Engineer: The target is coenzyme PQQ synthesis protein D (PqqD) from Methanobacterium: MSIKLSESSVICLSNKSISCNLDDEVVILGLDDGLYYGLDSVGAFVWDLIKEPVAVGEILENISNEYEDVPNTFKKDLMIFLDELLEKGLIEVRE

The starting nanobody, numbered sequentially along its chain: QVQLVEYGGGSVQAGGYLRLSCVASGSISDLYAIGWYRQAPGKERELVASISPFVGGAYADSVKGRFTISRDNAKNTVYLQMNSLKPEDTAVYYCAANRSPYDPPDYWGQGTQVTVSS

Here is the predicted structure of the unmutated complex.
């Protein structure tokens, strides 16, 4: 499988996950796989943006506005992260 | 090529603790995720904990709250702190890494035995 999302893709949280905030982290229970995911602070920031439908390009823009020294691998890592969430059913693409 | 070497296995009594280390070497810049799997006698290997971009720790339900995965990038080392150990945690623990989130781990360590006696 490969990355299925583009910057124009609009995504939001699916109903197959339960999450809560723990300080700067988000803890997610994946209902399909039964795993507990602890997102780091940047991951939690991204997760909060997805609570409402949002284009991937808007996520990238919000990151660049919030953080100064964004690594040059960030976009690649973000696209992989979002695609993993999509494959695991934790997020979904809006039409 | 990536090499993964585990350290820190051993025997402890229930309620005890151990800290496992996994030292990675080689072409490690290509890795997406690194973590720990375990296999008890007669059972399939199962994911215990992993680290990947934006995810500081993903945990199996059976170890959540007792085990903590962490990483020291300067040492290319991933740790598994195992607290409140139970006899059910007895297994061979493997460090494993994958280049892609879509595939099973590409690289495996040789494993380290953890034995928890009651």
């Amino acid at each position: 499988m490969s990355i299925k999302l583009s910057e124009s893709s609009v995504i939001c949280l699916s109903n197959k996950s339960i999450s809560c905030n723990l300080d700067d982290e988000v803890v997610i229970l994946g209902l399909d796989d039964g795993l507990y995911y602890g997102l780091d602070s940047v991951g939690a920031f991204v997760w909060d943006l997805i609570k409402e439908p949002v284009a991937v390009g808007e996520i990238l823009e919000n990151i660049s506005n919030e953080y100064e020294d964004v690594p040059n691998t960030f976009k690649k890592d973000l696209m992989i992260f979002l695609d993993e969430l999509l494959e695991k059913g934790l997020i979904e693409v809006r039409e | 090529q990536v090499q993964l070497v585990e350290y820190g296995g051993g025997s402890v009594q229930a309620g005890g603790y151990l800290r496992l280390s996994c030292v990675a070497s080689g072409s490690i810049s290509d890795l997406y995720a690194i973590g720990w799997y375990r296999q008890a006698p007669g059972k399939e290997r199962e994911l215990v904990a992993s680290i990947s971009p934006f995810v500081g720790g993903a945990y199996a339900d059976s170890v959540k709250g007792r085990f903590t995965i962490s990483r020291d990038n300067a040492k290319n080392t991933v740790y598994l702190q195992m607290n409140s150990l139970k006899p059910e945690d007895t297994a061979v623990y493997y460090c494993a890494a994958n280049r892609s989130p879509y595939d099973p781990p590409d690289y495996w360590g040789q494993g380290t035995q953890v034995t928890v006696s009651s």

All structures and binding effects here are computed predictions, not measurements.

Can you tell me whether the first trial, G56K with Y102W, improves or worsens binding?

Analyst: It greatly improves predicted binding. In CDR2, K56 keeps glycine's backbone hydrogen bond to target G38, adds a salt bridge to E25 and lies against L39 and D40. In CDR3, W102 gives up tyrosine's hydrogen bond to target D83 but still touches S2 and D83, and its larger ring reaches M1 and E87. Either edit could account for the gain. Both carry forward in the parent, the best design so far.

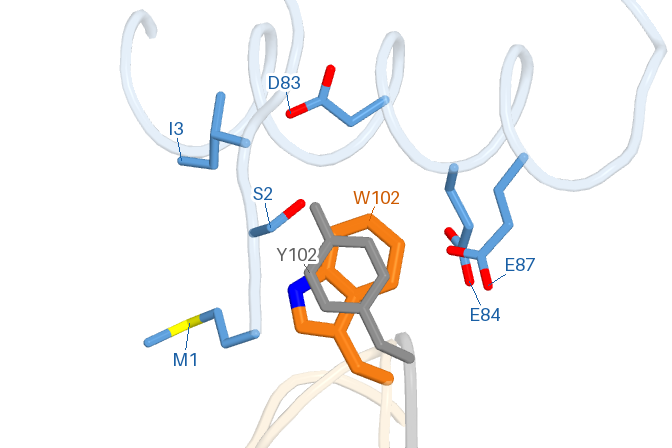
Y102W near target S2, D83 and E87, with the old side chain gray, the new one orange and target residues blue. Dashes in these pictures mark polar contacts in a single prediction; some don't hold up in repeat predictions, and the text doesn't count them.

Engineer: Tell me plainly whether K56R with G57T helps or harms binding.

Analyst: It harms predicted binding badly, and no reliable bound arrangement emerges. In the parent, both positions make backbone hydrogen bonds with target G38. Arginine keeps the positive charge, while threonine's branched side chain might disturb that backbone pairing, but the effects can't be separated.

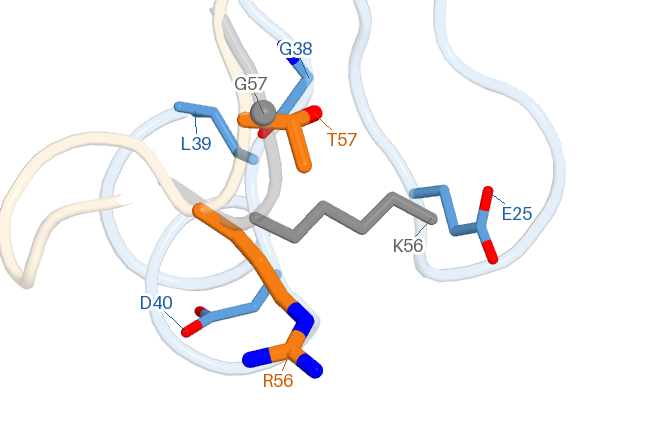
K56R and G57T overlaid on the parent's pose, with target E25, G38, L39 and D40.

Engineer: Does V55A make a better or a worse binder?

Analyst: A much worse one, by prediction. V55 in CDR2 rests on target F81, whereas alanine only grazes G38 and L39. New contacts elsewhere, including a hydrogen bond from binder S52 to target E84, don't compensate. A methyl group is probably too short to cover the aromatic ring.

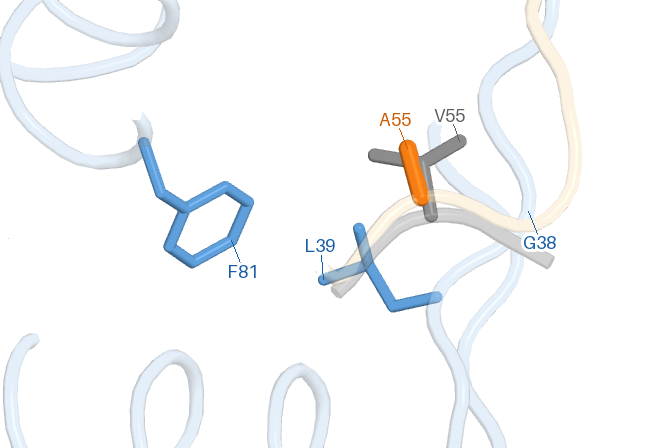
V55A with target G38, L39 and F81.

Engineer: Could V55I cost the binder some of its grip?

Analyst: No, the predicted grip tightens. Isoleucine keeps the contact with target F81 and also reaches Y37. It is branched like valine but a carbon larger, which plausibly fills the space between those aromatic residues better. V55I joins the parent.

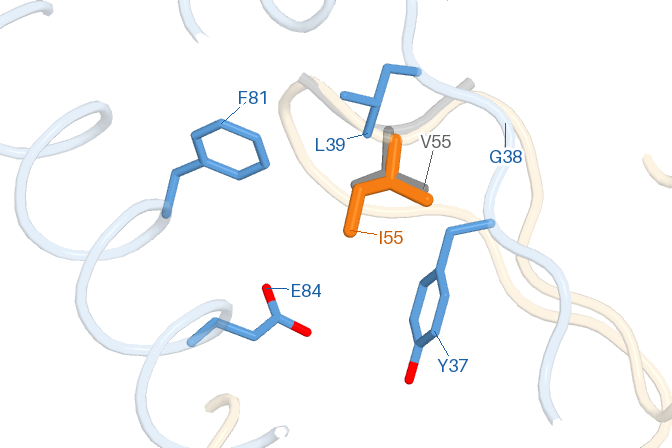
V55I with target Y37, G38, L39, F81 and E84.

Engineer: Is the S52Y variant predicted to be the better binder?

Analyst: No, it is predicted to be far worse. S52 in CDR2 only brushes target E84. Tyrosine presses against that glutamate, but binder Y32 and P101 lose their packing on it. The bulky ring seems to crowd out its neighbours.

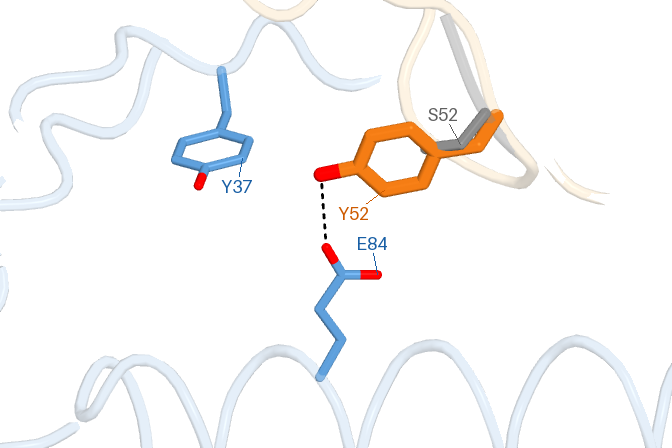
S52Y with target Y37 and E84.

Engineer: Does L31V improve or worsen binding?

Analyst: Neither; the prediction looks neutral. Neither side chain makes lasting contact with the target from this CDR1 position, which probably explains the indifference. The parent keeps L31.

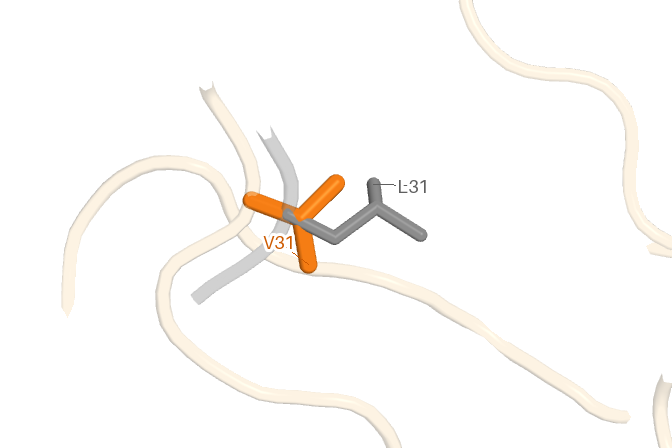
L31V, with no target residue near enough to draw.

Engineer: Does F54V help or harm?

Analyst: It harms predicted binding severely, leaving no dependable model of the complex. F54 in CDR2 nestles among target V42, G43, F74, D77, L78 and F81, a largely hydrophobic pocket between helices, while its backbone hydrogen-bonds to D40. Valine is hydrophobic too, but probably lacks the reach to anchor there.

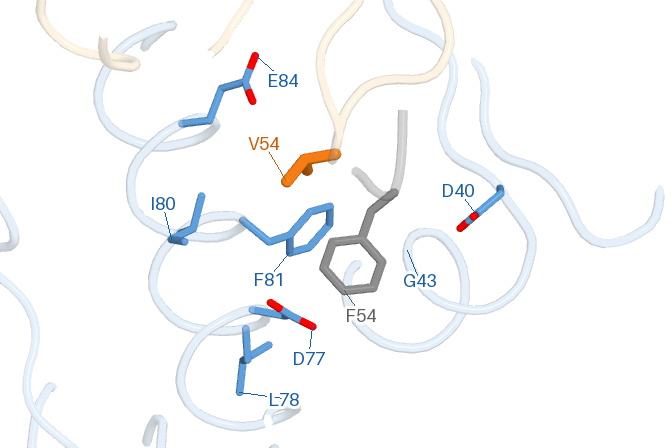
F54V with target D40, G43, D77, L78 and F81.

Engineer: Would F54Y with Y59L give a better or a worse binder?

Analyst: A worse one, as modelled. Y54 retains most of the pocket contacts but loses target F74, and its hydroxyl may be unwelcome in such nonpolar surroundings. L59, also in CDR2, preserves the backbone hydrogen bond to target Y36. Binder S52 and W102 gain hydrogen bonds, yet the pair still falls short, and either edit could be responsible.

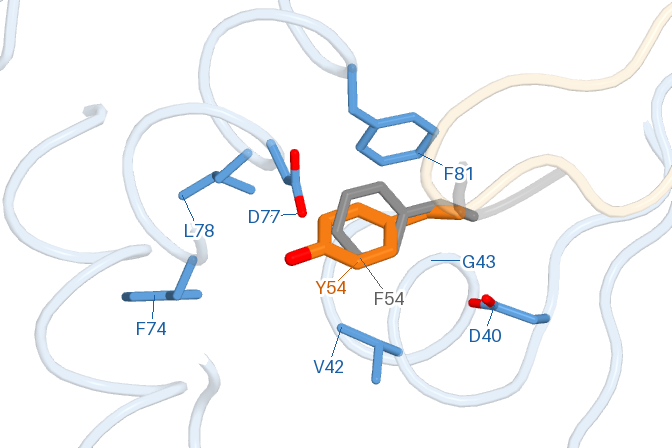
F54Y with target V42, G43, F74, D77, L78 and F81.

Engineer: Could G57T with N98Q loosen the grip?

Analyst: Yes, the predicted grip loosens sharply, with no trustworthy placement on the target. N98 in CDR3 has no persistent target contact, whereas G57 pairs with the backbone of target G38. Both variants carrying G57T lose a clear pose, so I suspect threonine, though neither isolates it.

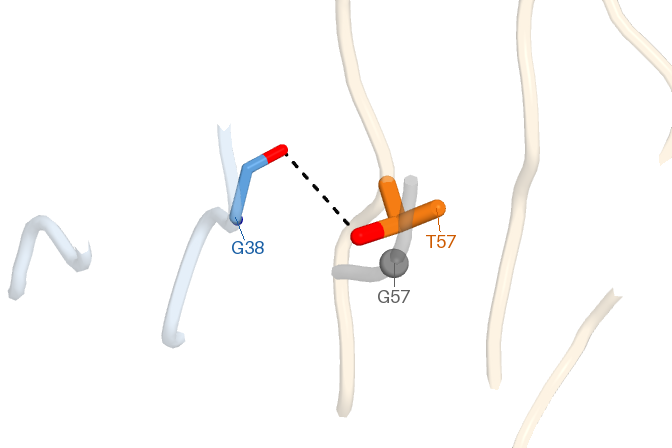
G57T with target G38.

Engineer: Is G57H on its own predicted to bind better?

Analyst: No, worse. Histidine keeps the backbone hydrogen bond to target G38 and adds no contact, so the contacts don't explain the drop. Glycine's small size or backbone freedom may suit this spot, which would fit the threonine results too.

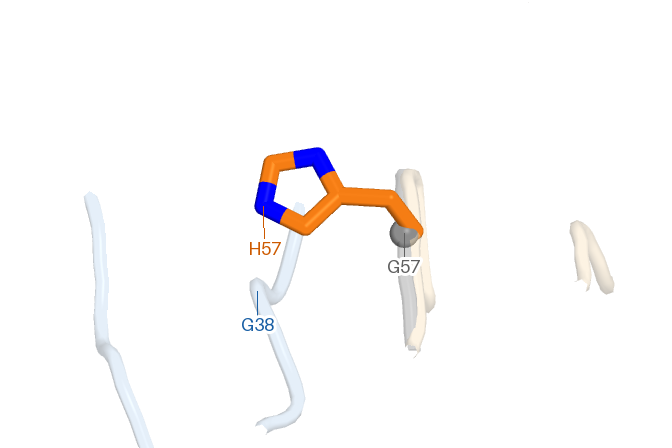
G57H with target G38.

Engineer: Can you tell me whether I55L with K56R improves or worsens binding?

Analyst: It greatly worsens predicted binding, for no reason evident in the contacts. L55 still touches target Y37 and F81 and adds L39. R56 keeps the E25 salt bridge and G38 backbone bond, and adds D40. K56R now appears in two poor variants, but never alone, so leucine's different shape could also matter.

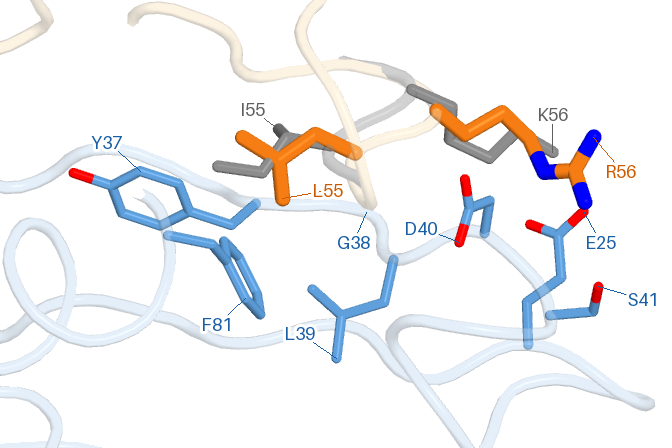
I55L and K56R with target E25, Y37, G38, L39, D40 and F81.

Engineer: Does I55Y with Y59H help or harm?

Analyst: The prediction is that it harms. Y55 keeps target Y37 and F81, adds L39 and hydrogen-bonds to E84, while binder Y32 loses both its hydrogen bond and its packing there. H59 retains the backbone bond to target Y36, but binder D61 loses its hydrogen bond to that residue. Each edit may be unsettling a neighbour.

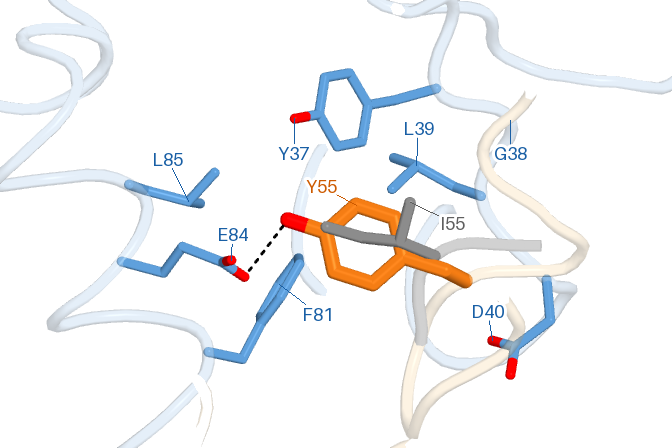
I55Y with target Y37, L39, F81 and E84.

Engineer: Is the binder better or worse with F54P and W102N?

Analyst: Much worse, in the prediction. P54 keeps the backbone bond to target D40, but in the pocket it touches only G43 and F81. N102 leaves target D83 and E84, stays on E87 and hydrogen-bonds to K88. Both edits shrink a large side chain, so lost packing at either site is a likely cause.

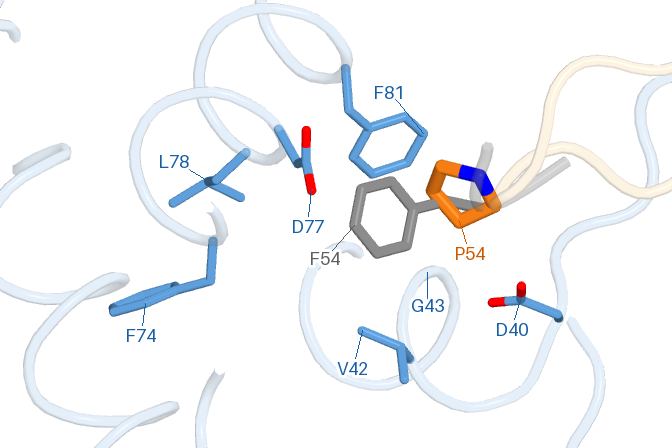
F54P with target D40, V42, G43, F74, L78 and F81.

Engineer: Could F54S cost the binder some grip?

Analyst: Yes, a great deal of its predicted grip, and no convincing complex forms. Small, polar serine presumably cannot replace phenylalanine against target V42, F74, L78 and F81. Together with valine, it suggests this pocket needs filling.

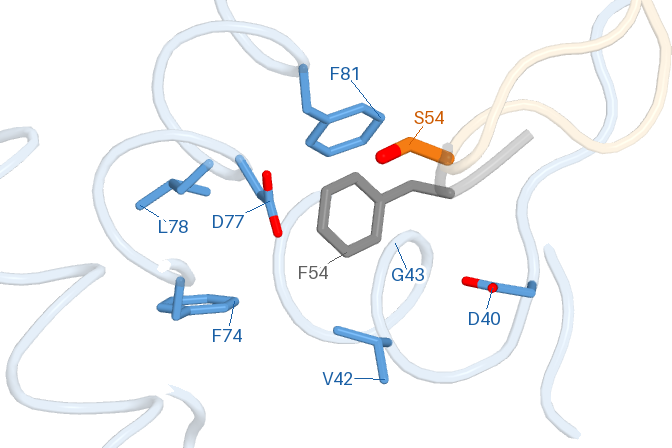
F54S with target D40, V42, F74, L78 and F81.

Engineer: Is F54W with K56G predicted to bind better?

Analyst: No, it is predicted worse. W54 touches the same pocket residues as phenylalanine. G56 keeps the backbone bond to target G38 but forfeits the E25 salt bridge, and binder I55 shifts from target Y37 toward L39 and E84. The missing charge is a plausible cause, though tryptophan's bulk may contribute.

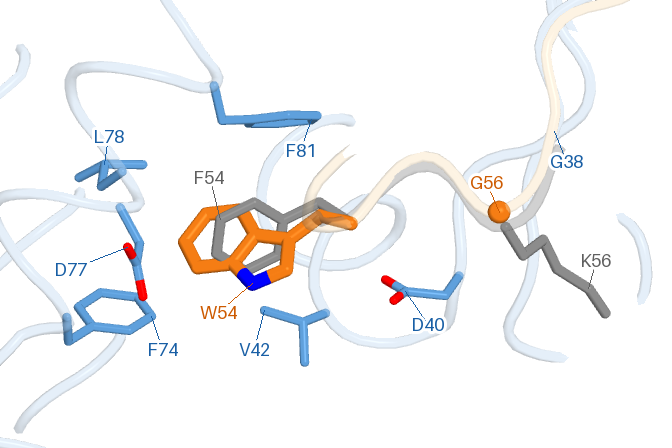
F54W and K56G with target G38, D40, V42, F74, L78 and F81.

Engineer: Does Y32F with F54L improve or worsen binding?

Analyst: It improves predicted binding. F32 in CDR1 loses the hydrogen bond to target E84 but still lies against I80 and E84, and binder S52 now bonds to that glutamate. L54 lets go of target D77 while keeping the D40 backbone bond and the hydrophobic contacts with V42, F74, L78 and F81. Binder P53 picks up target D77 and I80, as P101 leaves I80. Leucine apparently reaches far enough without a ring, though neither edit can take sole credit. Both enter the parent.

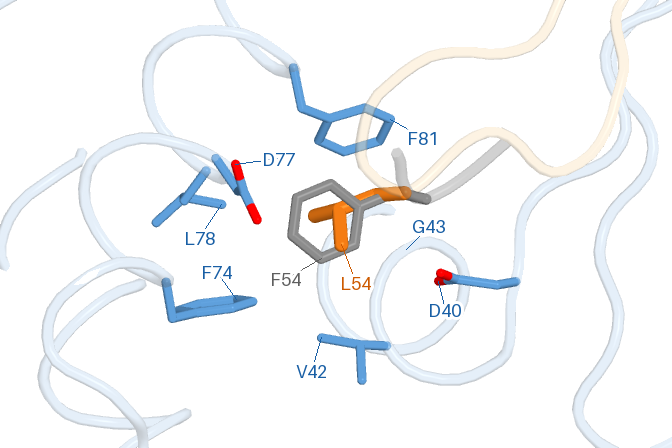
F54L with target D40, V42, G43, F74, D77, L78 and F81.

Engineer: Tell me plainly whether W102M helps or harms.

Analyst: It harms predicted binding. In this parent, W102 spreads across target K4, D83, L86 and E87 and hydrogen-bonds to D83. Methionine touches only S2 and E87. It has neither a broad ring nor a side-chain hydrogen-bond donor, which probably explains the loss.

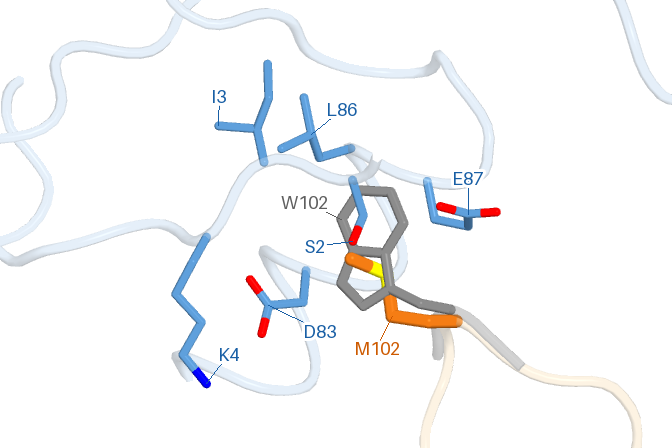
W102M with target S2, K4, D83, L86 and E87.

Engineer: Which design comes out best overall?

Analyst: The one carrying Y32F, F54L, V55I, G56K and Y102W. It has a confidently modelled interface and is predicted to bind far better than the start.

Its sequence: QVQLVEYGGGSVQAGGYLRLSCVASGSISDLFAIGWYRQAPGKERELVASISPLIKGAYADSVKGRFTISRDNAKNTVYLQMNSLKPEDTAVYYCAANRSPWDPPDYWGQGTQVTVSS

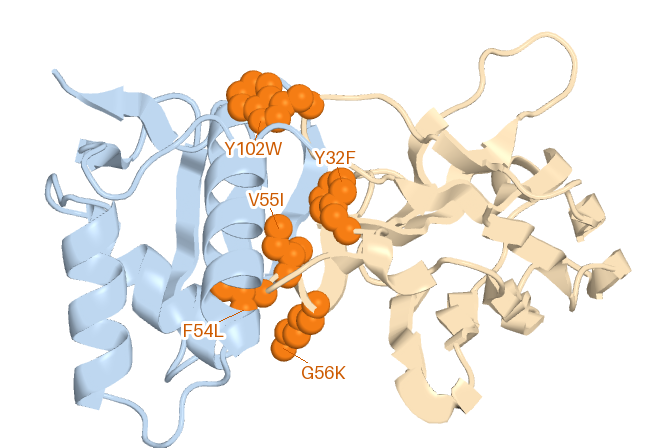
The whole final complex, with the target pale blue, the binder pale orange and side chains that differ from the start as orange spheres.

Engineer: What does this target want from a binder?

Analyst: The predictions favor a CDR2 that pairs backbone to backbone with target Y36, G38 and D40 and fills the neighbouring hydrophobic pocket. Binder position 54 appears to need a sizeable nonpolar side chain, phenylalanine or, alongside F32, leucine. Isoleucine does best at 55, against target F81. Lysine at 56 supplies a salt bridge to target E25, while glycine is favored at 57 and serine at 52.

Beyond CDR2, they favor binder F32 against target I80 and E84, and tryptophan at 102 over target D83, L86 and E87. Binder Y59 and the framework residues L47, D61 and K64 stay in place along target L35 and Y36.

They argue against valine or serine at 54, alanine at 55, tyrosine at 52, histidine at 57 and methionine at 102. G57T and K56R also look risky, though each appears only in combination. An added contact is no guarantee of better predicted binding, especially when it displaces a neighbour's.